The nanobody covers a largely helical face of Stage VI sporulation protein F from Bacillota, where exposed hydrophobic side chains lie among charged and polar ones. The target sequence may represent just one domain of the protein.

Target: MDIKHKVGDIVSRIKNDKDFSEKFKRDPAAAIETVIGVNLPNDQVNAMIAGVQAKLTSDKAGDLLGSFKKLF

Starting nanobody (VHH): QVQLQESGGGLVQAGGSLRLSCAASGSILFLYAVGWYRQAPGKQRELVAVIQGERTLYADSVKGRFTISRDNAKNTVYLQMDSLRPEDTAVYYCNAVDIIEPEEQYWGQGTQVTVSS

Folding the sequences together gives this model.
């Protein structure tokens, strides 16, 4: 399985589907399963969660931290 | 959507250490920017440290003494406070800002840290 490609699909879904986004925040393993169609081992689920977080943070990197810098 | 519970505060002598915990439920904290704030009596609440992903920022007053960290398996963010000083005395609050919807913020109830001379 191409983890990088699937991470991209999940990130796209998070940005475009509010119900999916809320499910992912609440239970990311279950949300991933609805996209992939199979139950992944925990280490692969964790790798996907890390990839998704990294992608979301990169897309918004500096924007949130820039806001926090103003509060110091 | 996320509930935050701080713990680990208490009374400690100057030069001592404490580790604060901010445990989250209802959502994975990994998708939030998490900050520790503090407020002493009669003062404005001030940001102490923040973690987003693997990146951290600190107030100048705590650099080198405080360390913010995250344990994703426990859905918990920590503030390790070393070389404590009486001026660190405050109620410490955990704050989470949703990375996806940054207008949504969540706060814990606070935990008291008292540093005696």
């Amino acid at each position: 399985m191409d983890i990088k490609h699937k991470v991209g699909d999940i990130v796209s879904r998070i940005k475009n589907d509010k119900d999916f986004s809320e499910k992912f925040k609440r239970d990311p393993a279950a949300a991933i399963e609805t996209v992939i169609g199979v139950n992944l081992p925990n280490d692969q689920v964790n790798a996907m969660i890390a990839g998704v977080q990294a992608k979301l943070t990169s897309d918004k990197a500096g924007d949130l931290l820039g806001s926090f810098k103003k509060l110091f | 959507q996320v509930q935050l519970q701080e713990s680990g505060g208490g009374l400690v002598q100057a030069g001592g250490s404490l580790r604060l915990s901010c445990a989250a439920s209802g959502s994975i904290l990994f998708l939030y920017a998490v900050g520790w704030y503090r407020q002493a009596p009669g003062k404005q609440r001030e940001l102490v440290a923040v973690i987003q992903g693997e990146r951290t920022l600190y107030a100048d007053s705590v650099k080198g003494r405080f360390t913010i960290s995250r344990d994703n398996a426990k859905n918990t963010v920590y503030l390790q406070m070393d070389s404590l000083r009486p001026e660190d005395t405050a109620v410490y609050y955990c704050n989470a800002v949703d990375i996806i919807e940054p207008e949504e913020q969540y706060w814990g109830q606070g935990t008291q840290v008292t540093v005696s001379s």

All structures and binding outcomes here come from prediction rather than experiment. Residues are numbered sequentially along each chain, not by an antibody scheme. Every swap is in the nanobody, and each variant is compared with the parent, meaning the best design so far.

## Variant 1

What does L57V+P102D do to the starting design?

Prediction: Binding is predicted to be much weaker. In the parent, CDR2's Leu57 rests against target Leu65, Lys69 and Phe72, and CDR3's Pro102 against target Leu64. The variant cannot be placed reliably. Shortening one hydrophobic side chain and charging another could both hurt. Neither swap is kept.

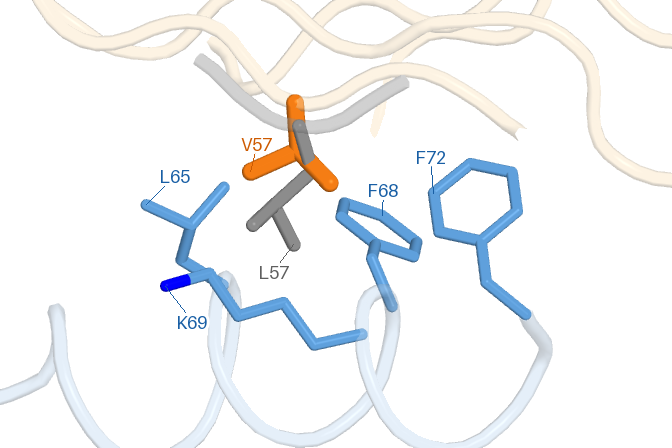
L57V beside Leu65, Phe68, Lys69 and Phe72, with the old side chain gray, the new one orange and target residues blue. In every panel, a dashed line is a polar contact in that particular model; some don't hold up in repeat predictions, and the text doesn't count them.

## Variant 2

How does S27R+Y58E+P102A fare?

Prediction: Predicted binding is reduced. In CDR1, Arg27 forms a salt bridge with target Glu22 but also approaches the positive target Arg26. Ala102 nearly loses target Leu64, while CDR2's position 58 still only grazes target Phe72. These costs may outweigh the new bridge, and the parent stays.

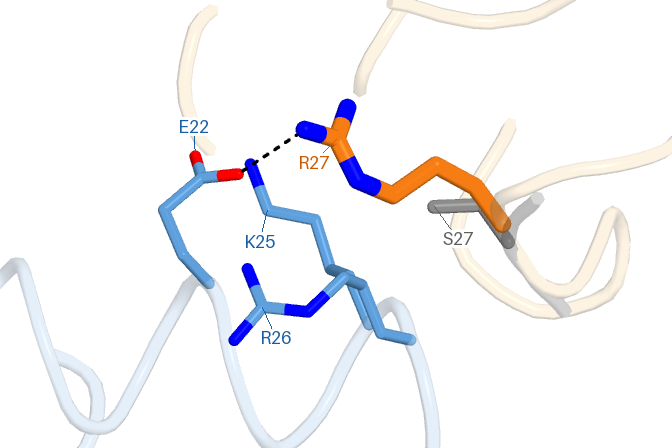
S27R with target Glu22, Lys25 and Arg26.

## Variant 3

What follows from F30S+E101S+E103T?

Prediction: The set is predicted to be advantageous. In CDR1, Ser30 gives up most of Phe30's contact with target Ile49, Ala50 and Gln53. In CDR3, Ser101 removes a negative charge near target Glu22, and position 103 has no lasting contact either way. Relief of repulsion is a plausible, unisolated cause. All three swaps carry forward.

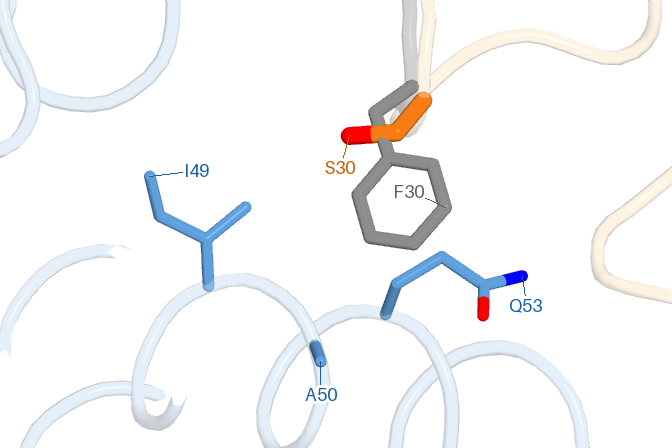
F30S with target Ile49, Ala50 and Gln53.

## Variant 4

Where does A33V+Q52E lead?

Prediction: Predicted affinity is higher. CDR1's Val33 meets target Leu64 and Phe68 as alanine did, perhaps filling the space better. CDR2's Glu52 gains target Thr57 and keeps a hydrogen bond to the target's Leu65 backbone, but loses those to Gly62 and Leu64 and sits near the negative Asp63. Binder Val50 also reaches target Phe72. The credit cannot be divided, and both swaps join the parent.

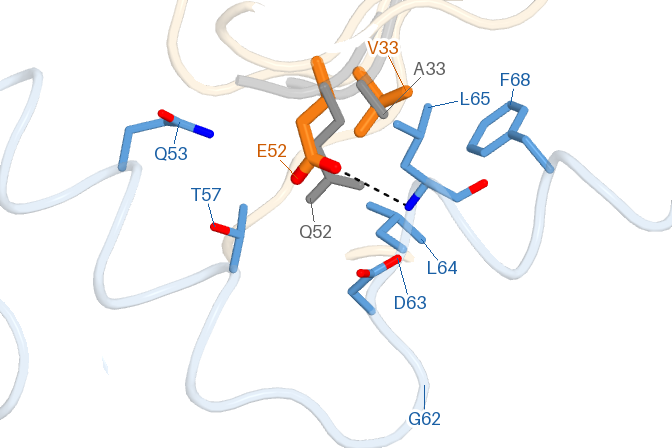
Q52E and A33V with target Thr57, Asp63, Leu64, Leu65 and Phe68.

## Variant 5

Does R55K change anything?

Prediction: Predicted binding is essentially unchanged. Lysine lies against target Leu65 just as arginine does, so either long, positive side chain seems to suit this CDR2 position. The parent retains Arg55.

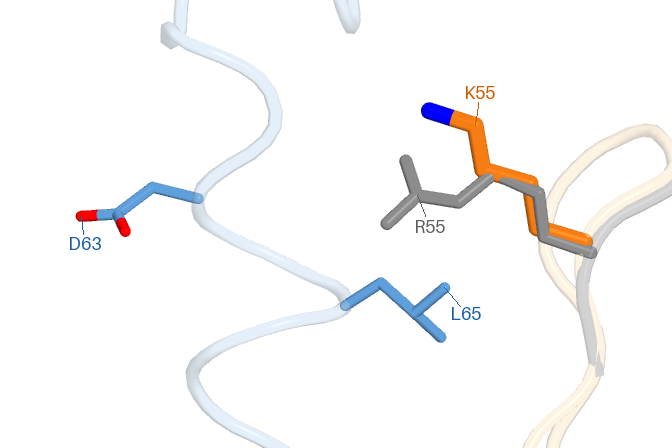
R55K with target Asp63 and Leu65.

## Variant 6

What is the effect of I28V+A59Y?

Prediction: The pair is predicted to be damaging. CDR1's Val28 keeps the backbone hydrogen bond to target Lys25 but no longer reaches target Ile49. CDR2's Tyr59 contacts target Phe72 as alanine did, while binder Val50 loses it, possibly through crowding. Both swaps are dropped.

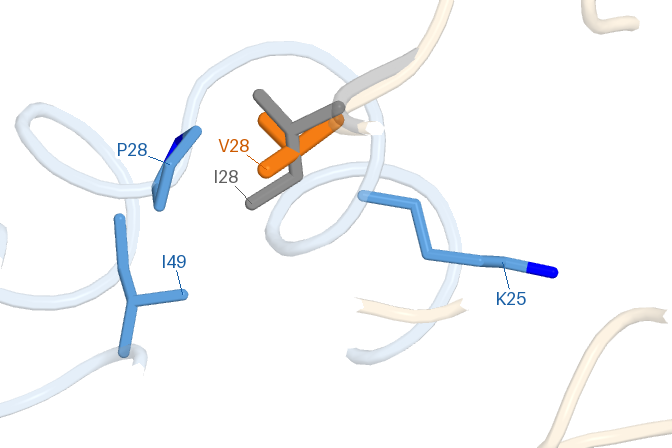
I28V with target Lys25, Pro28 and Ile49.

## Variant 7

What happens with S30F?

Prediction: This variant is predicted to bind more tightly. Serine only skims target Ile49 and Gln53, whereas the restored ring lies against both and against Ala50, probably burying more hydrophobic surface. This suggests that the gain in variant 3 comes from one or both CDR3 swaps. Phe30 carries forward.

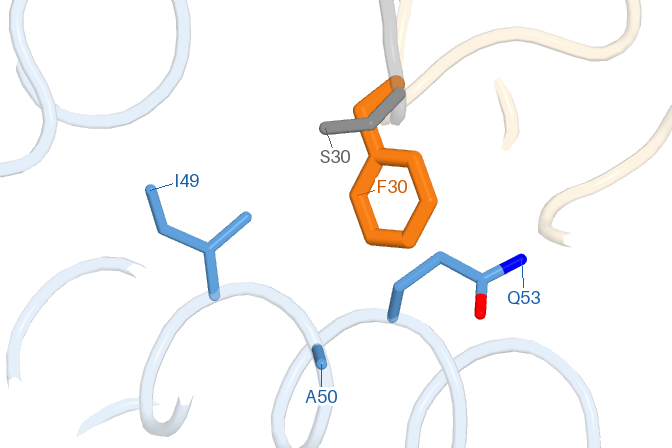
S30F with target Ile49, Ala50 and Gln53.

## Variant 8

How does R55E+V97I compare with the parent?

Prediction: Predicted affinity is far lower. In this parent, Arg55 forms a salt bridge with target Asp63, which glutamate cannot make. CDR3's Ile97 contacts target Phe68 as valine did. Charge reversal is the likelier culprit, although extra bulk at 97 may contribute. The parent stands.

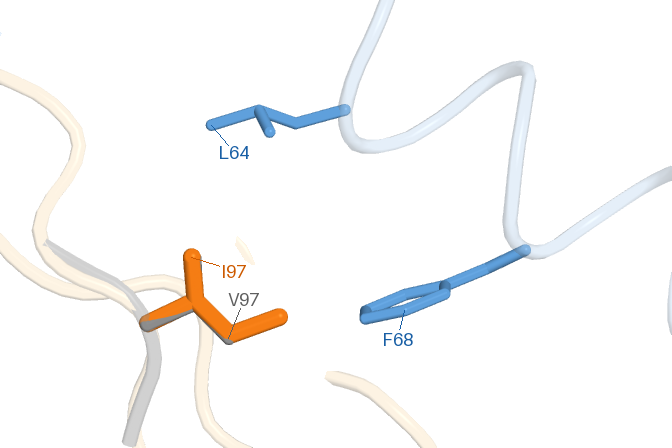
V97I with target Leu64 and Phe68.

## Variant 9

What comes of F30I+D98W+P102W?

Prediction: The combination is predicted to be very damaging. Ile30 keeps only target Gln53. In CDR3, Trp98 touches target Ile14 and Lys25 but forfeits aspartate's salt bridge to that lysine, which binder Glu104 now bridges. Trp102 reaches target Leu64, while binder Ile100 loses target Ile14 and Lys25. The large rings may disturb the loop's fit. None is retained.

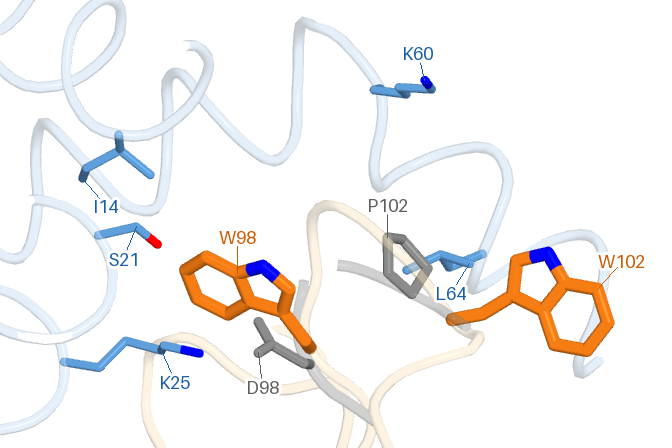
D98W and P102W with target Ile14, Lys25, Lys60 and Leu64.

## Variant 10

What does F30N do?

Prediction: Binding is predicted to be weaker. Asparagine stays against target Ile49 but loses Ala50 and Gln53. Like serine, it is probably too small and polar to cover this patch. Phe30 remains.

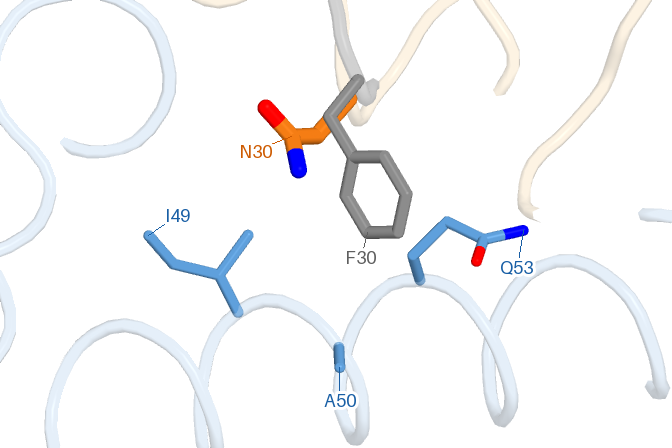
F30N with target Ile49, Ala50 and Gln53.

## Variant 11

How does E52H turn out?

Prediction: Predicted binding is sharply reduced. Histidine keeps target Thr57 but trades Leu65 for Ala61. Farther away, binder Ile28 and Phe30 lose target Ile49, and binder Ile100 loses target Leu56. The ring may fit poorly enough to shift the whole interface. Glu52 stays.

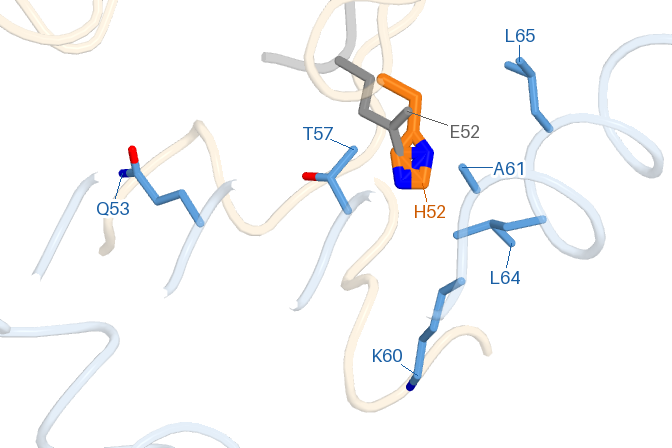
E52H with target Thr57, Ala61 and Leu65.

## Variant 12

What results from I28V+Y58L+I99T?

Prediction: This variant is predicted to bind far more weakly. Val28 again loses target Ile49, and position 58 remains marginal. CDR3's Ile99 nestles against target Leu56 and Thr57, with a backbone hydrogen bond to Lys60; Thr99 exchanges all this for target Leu64. The smaller side chains at 28 and 99 plausibly loosen the fit. The parent is kept.

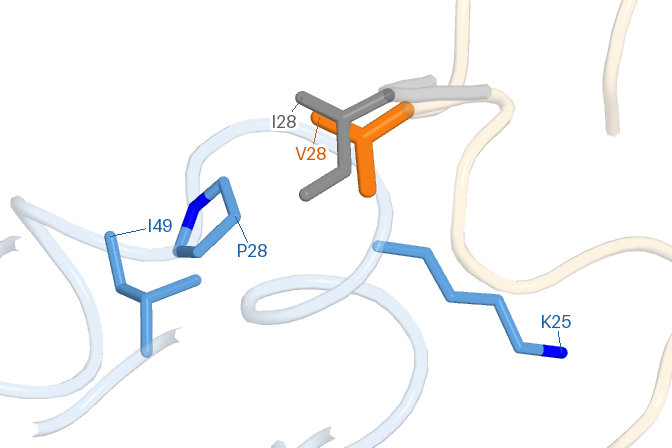
I28V with target Lys25, Pro28 and Ile49.

## Variant 13

Where does R55M+I99N leave binding?

Prediction: Predicted affinity falls steeply. No dependable arrangement of the complex emerges, so the new contacts are unknown. Methionine cannot reproduce Arg55's salt bridge to target Asp63, and asparagine brings a polar group where Ile99 meets target Leu56. Either could matter, and neither is adopted.

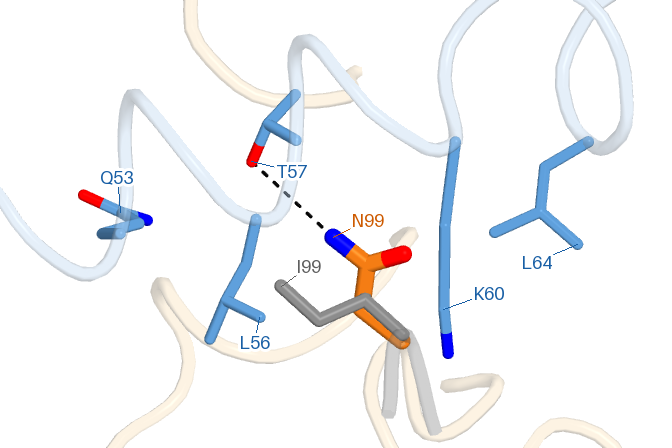
I99N with target Leu56, Thr57 and Lys60.

## Variant 14

What about F30M?

Prediction: The swap is predicted to be tolerated, with no clear gain. Methionine covers target Ile49, Ala50 and Gln53 as phenylalanine does, suggesting that hydrophobic reach matters more here than aromaticity. The parent keeps Phe30.

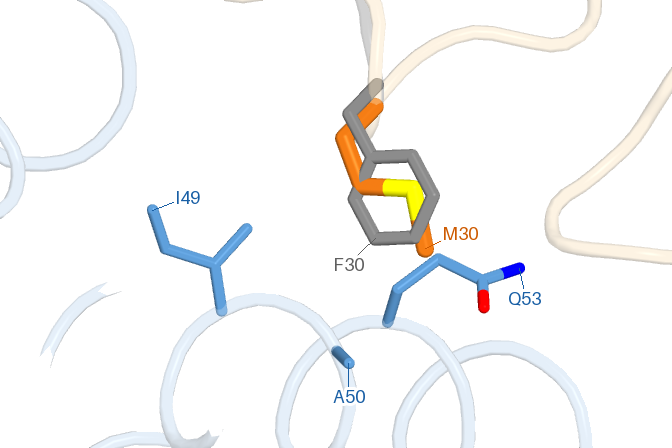
F30M with target Ile49, Ala50 and Gln53.

## Variant 15

How does S27A+D98S perform?

Prediction: Predicted affinity is lower. Ala27 loses serine's contact with target Lys25, and Ser98 merely brushes that lysine, without a salt bridge. Binder Leu31 loses it too. Binder Glu104 takes up a bridge to it, apparently without making up the difference. Both swaps are discarded.

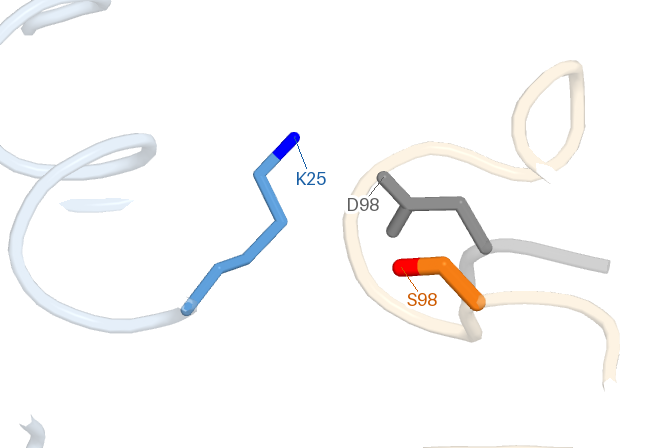
D98S with target Lys25.

## Variant 16

What is the outcome of Y32K+Y58W?

Prediction: The pair is predicted to be severely damaging. CDR1's Tyr32 only lightly touches target Lys25, as Tyr58 does target Phe72, and the variant's placement is uncertain. Such slight contacts do not explain the loss, though Lys32 might be repelled by the target's lysine. Both tyrosines stay.

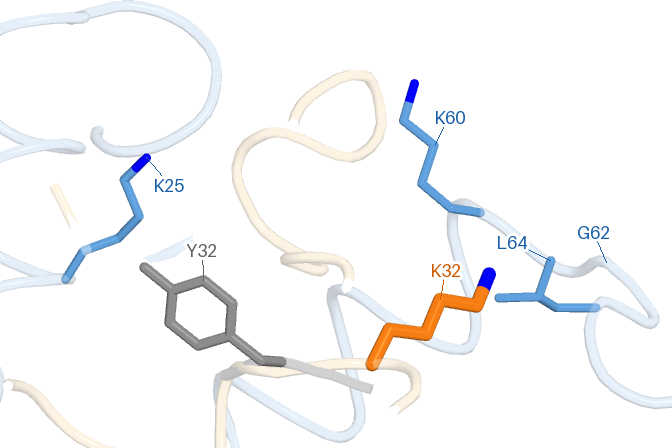
Y32K with target Lys25, Lys60 and Leu64.

## Variant 17

What does F30Y+R55K+I99H bring?

Prediction: Predicted binding is greatly reduced, and the complex cannot be modelled with confidence. Lys55 alone is tolerated in an earlier parent, so suspicion leans toward the added hydroxyl at 30, near target Ile49, or the polar ring at 99, near target Leu56. The parent is unchanged.

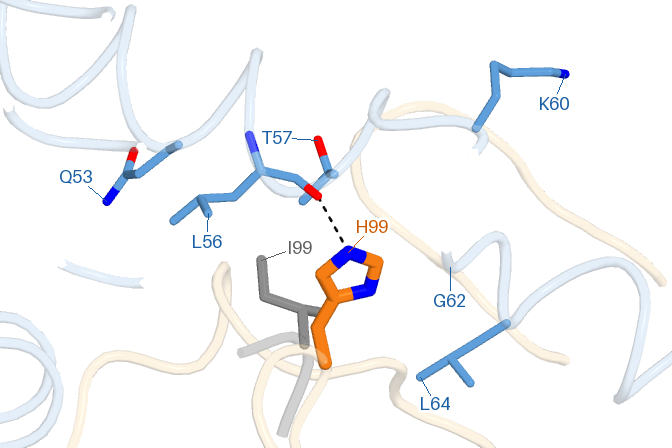
I99H with target Leu56, Thr57 and Lys60.

## Variant 18

What is expected of F30S+E52R?

Prediction: Binding is predicted to be much weaker, with no trustworthy model of the new contacts. Ser30 is already known to be less favorable than phenylalanine in these predictions. Arginine may also be too bulky for Glu52's place against target Thr57 and Leu65. Neither swap is taken up.

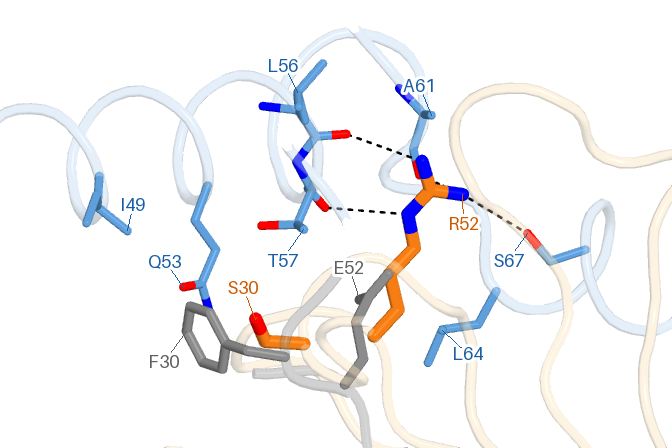
E52R and F30S with target Ile49, Gln53, Thr57 and Leu64.

## The final design

The best design is variant 7, which differs from the start by A33V+Q52E+E101S+E103T. It is predicted to bind far more tightly than the starting nanobody, and its interface is modelled with confidence.

Final sequence: QVQLQESGGGLVQAGGSLRLSCAASGSILFLYVVGWYRQAPGKQRELVAVIEGERTLYADSVKGRFTISRDNAKNTVYLQMDSLRPEDTAVYYCNAVDIISPTEQYWGQGTQVTVSS

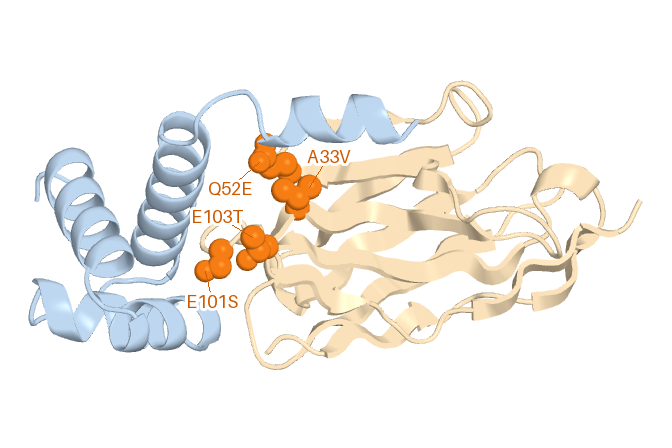
The final complex, with the target pale blue, the binder pale orange and side chains that differ from the start as orange spheres.

## What this target wants

The predictions favor broad hydrophobic coverage. Binder Val33, Leu47, Val50, Leu57, Ala59 and Val97 together cover target Leu64, Leu65, Phe68, Leu71 and Phe72. Binder position 30 needs a large nonpolar side chain, phenylalanine or methionine, over target Ile49, Ala50 and Gln53. Isoleucines at binder 28, 99 and 100 complete the cover around target Pro28, Leu56 and Ile14, although the evidence for 28 and 99 comes from combined swaps and 100 is untested.

Among polar features, the predictions favor Asp98 facing target Lys25, which also hydrogen-bonds to the backbone of binder Ile28, and a positive side chain at binder 55 near target Asp63. Glutamate suits binder 52 far better than histidine, and neutral residues at binder 101 and 103 are favored as a pair.

The changes to avoid are small polar residues at binder 30 and histidine at 52. Less certainly, the predictions also disfavor arginine at 52, polar residues at 99, loss of the charges at 55 and 98, and an acidic side chain close to target Glu22.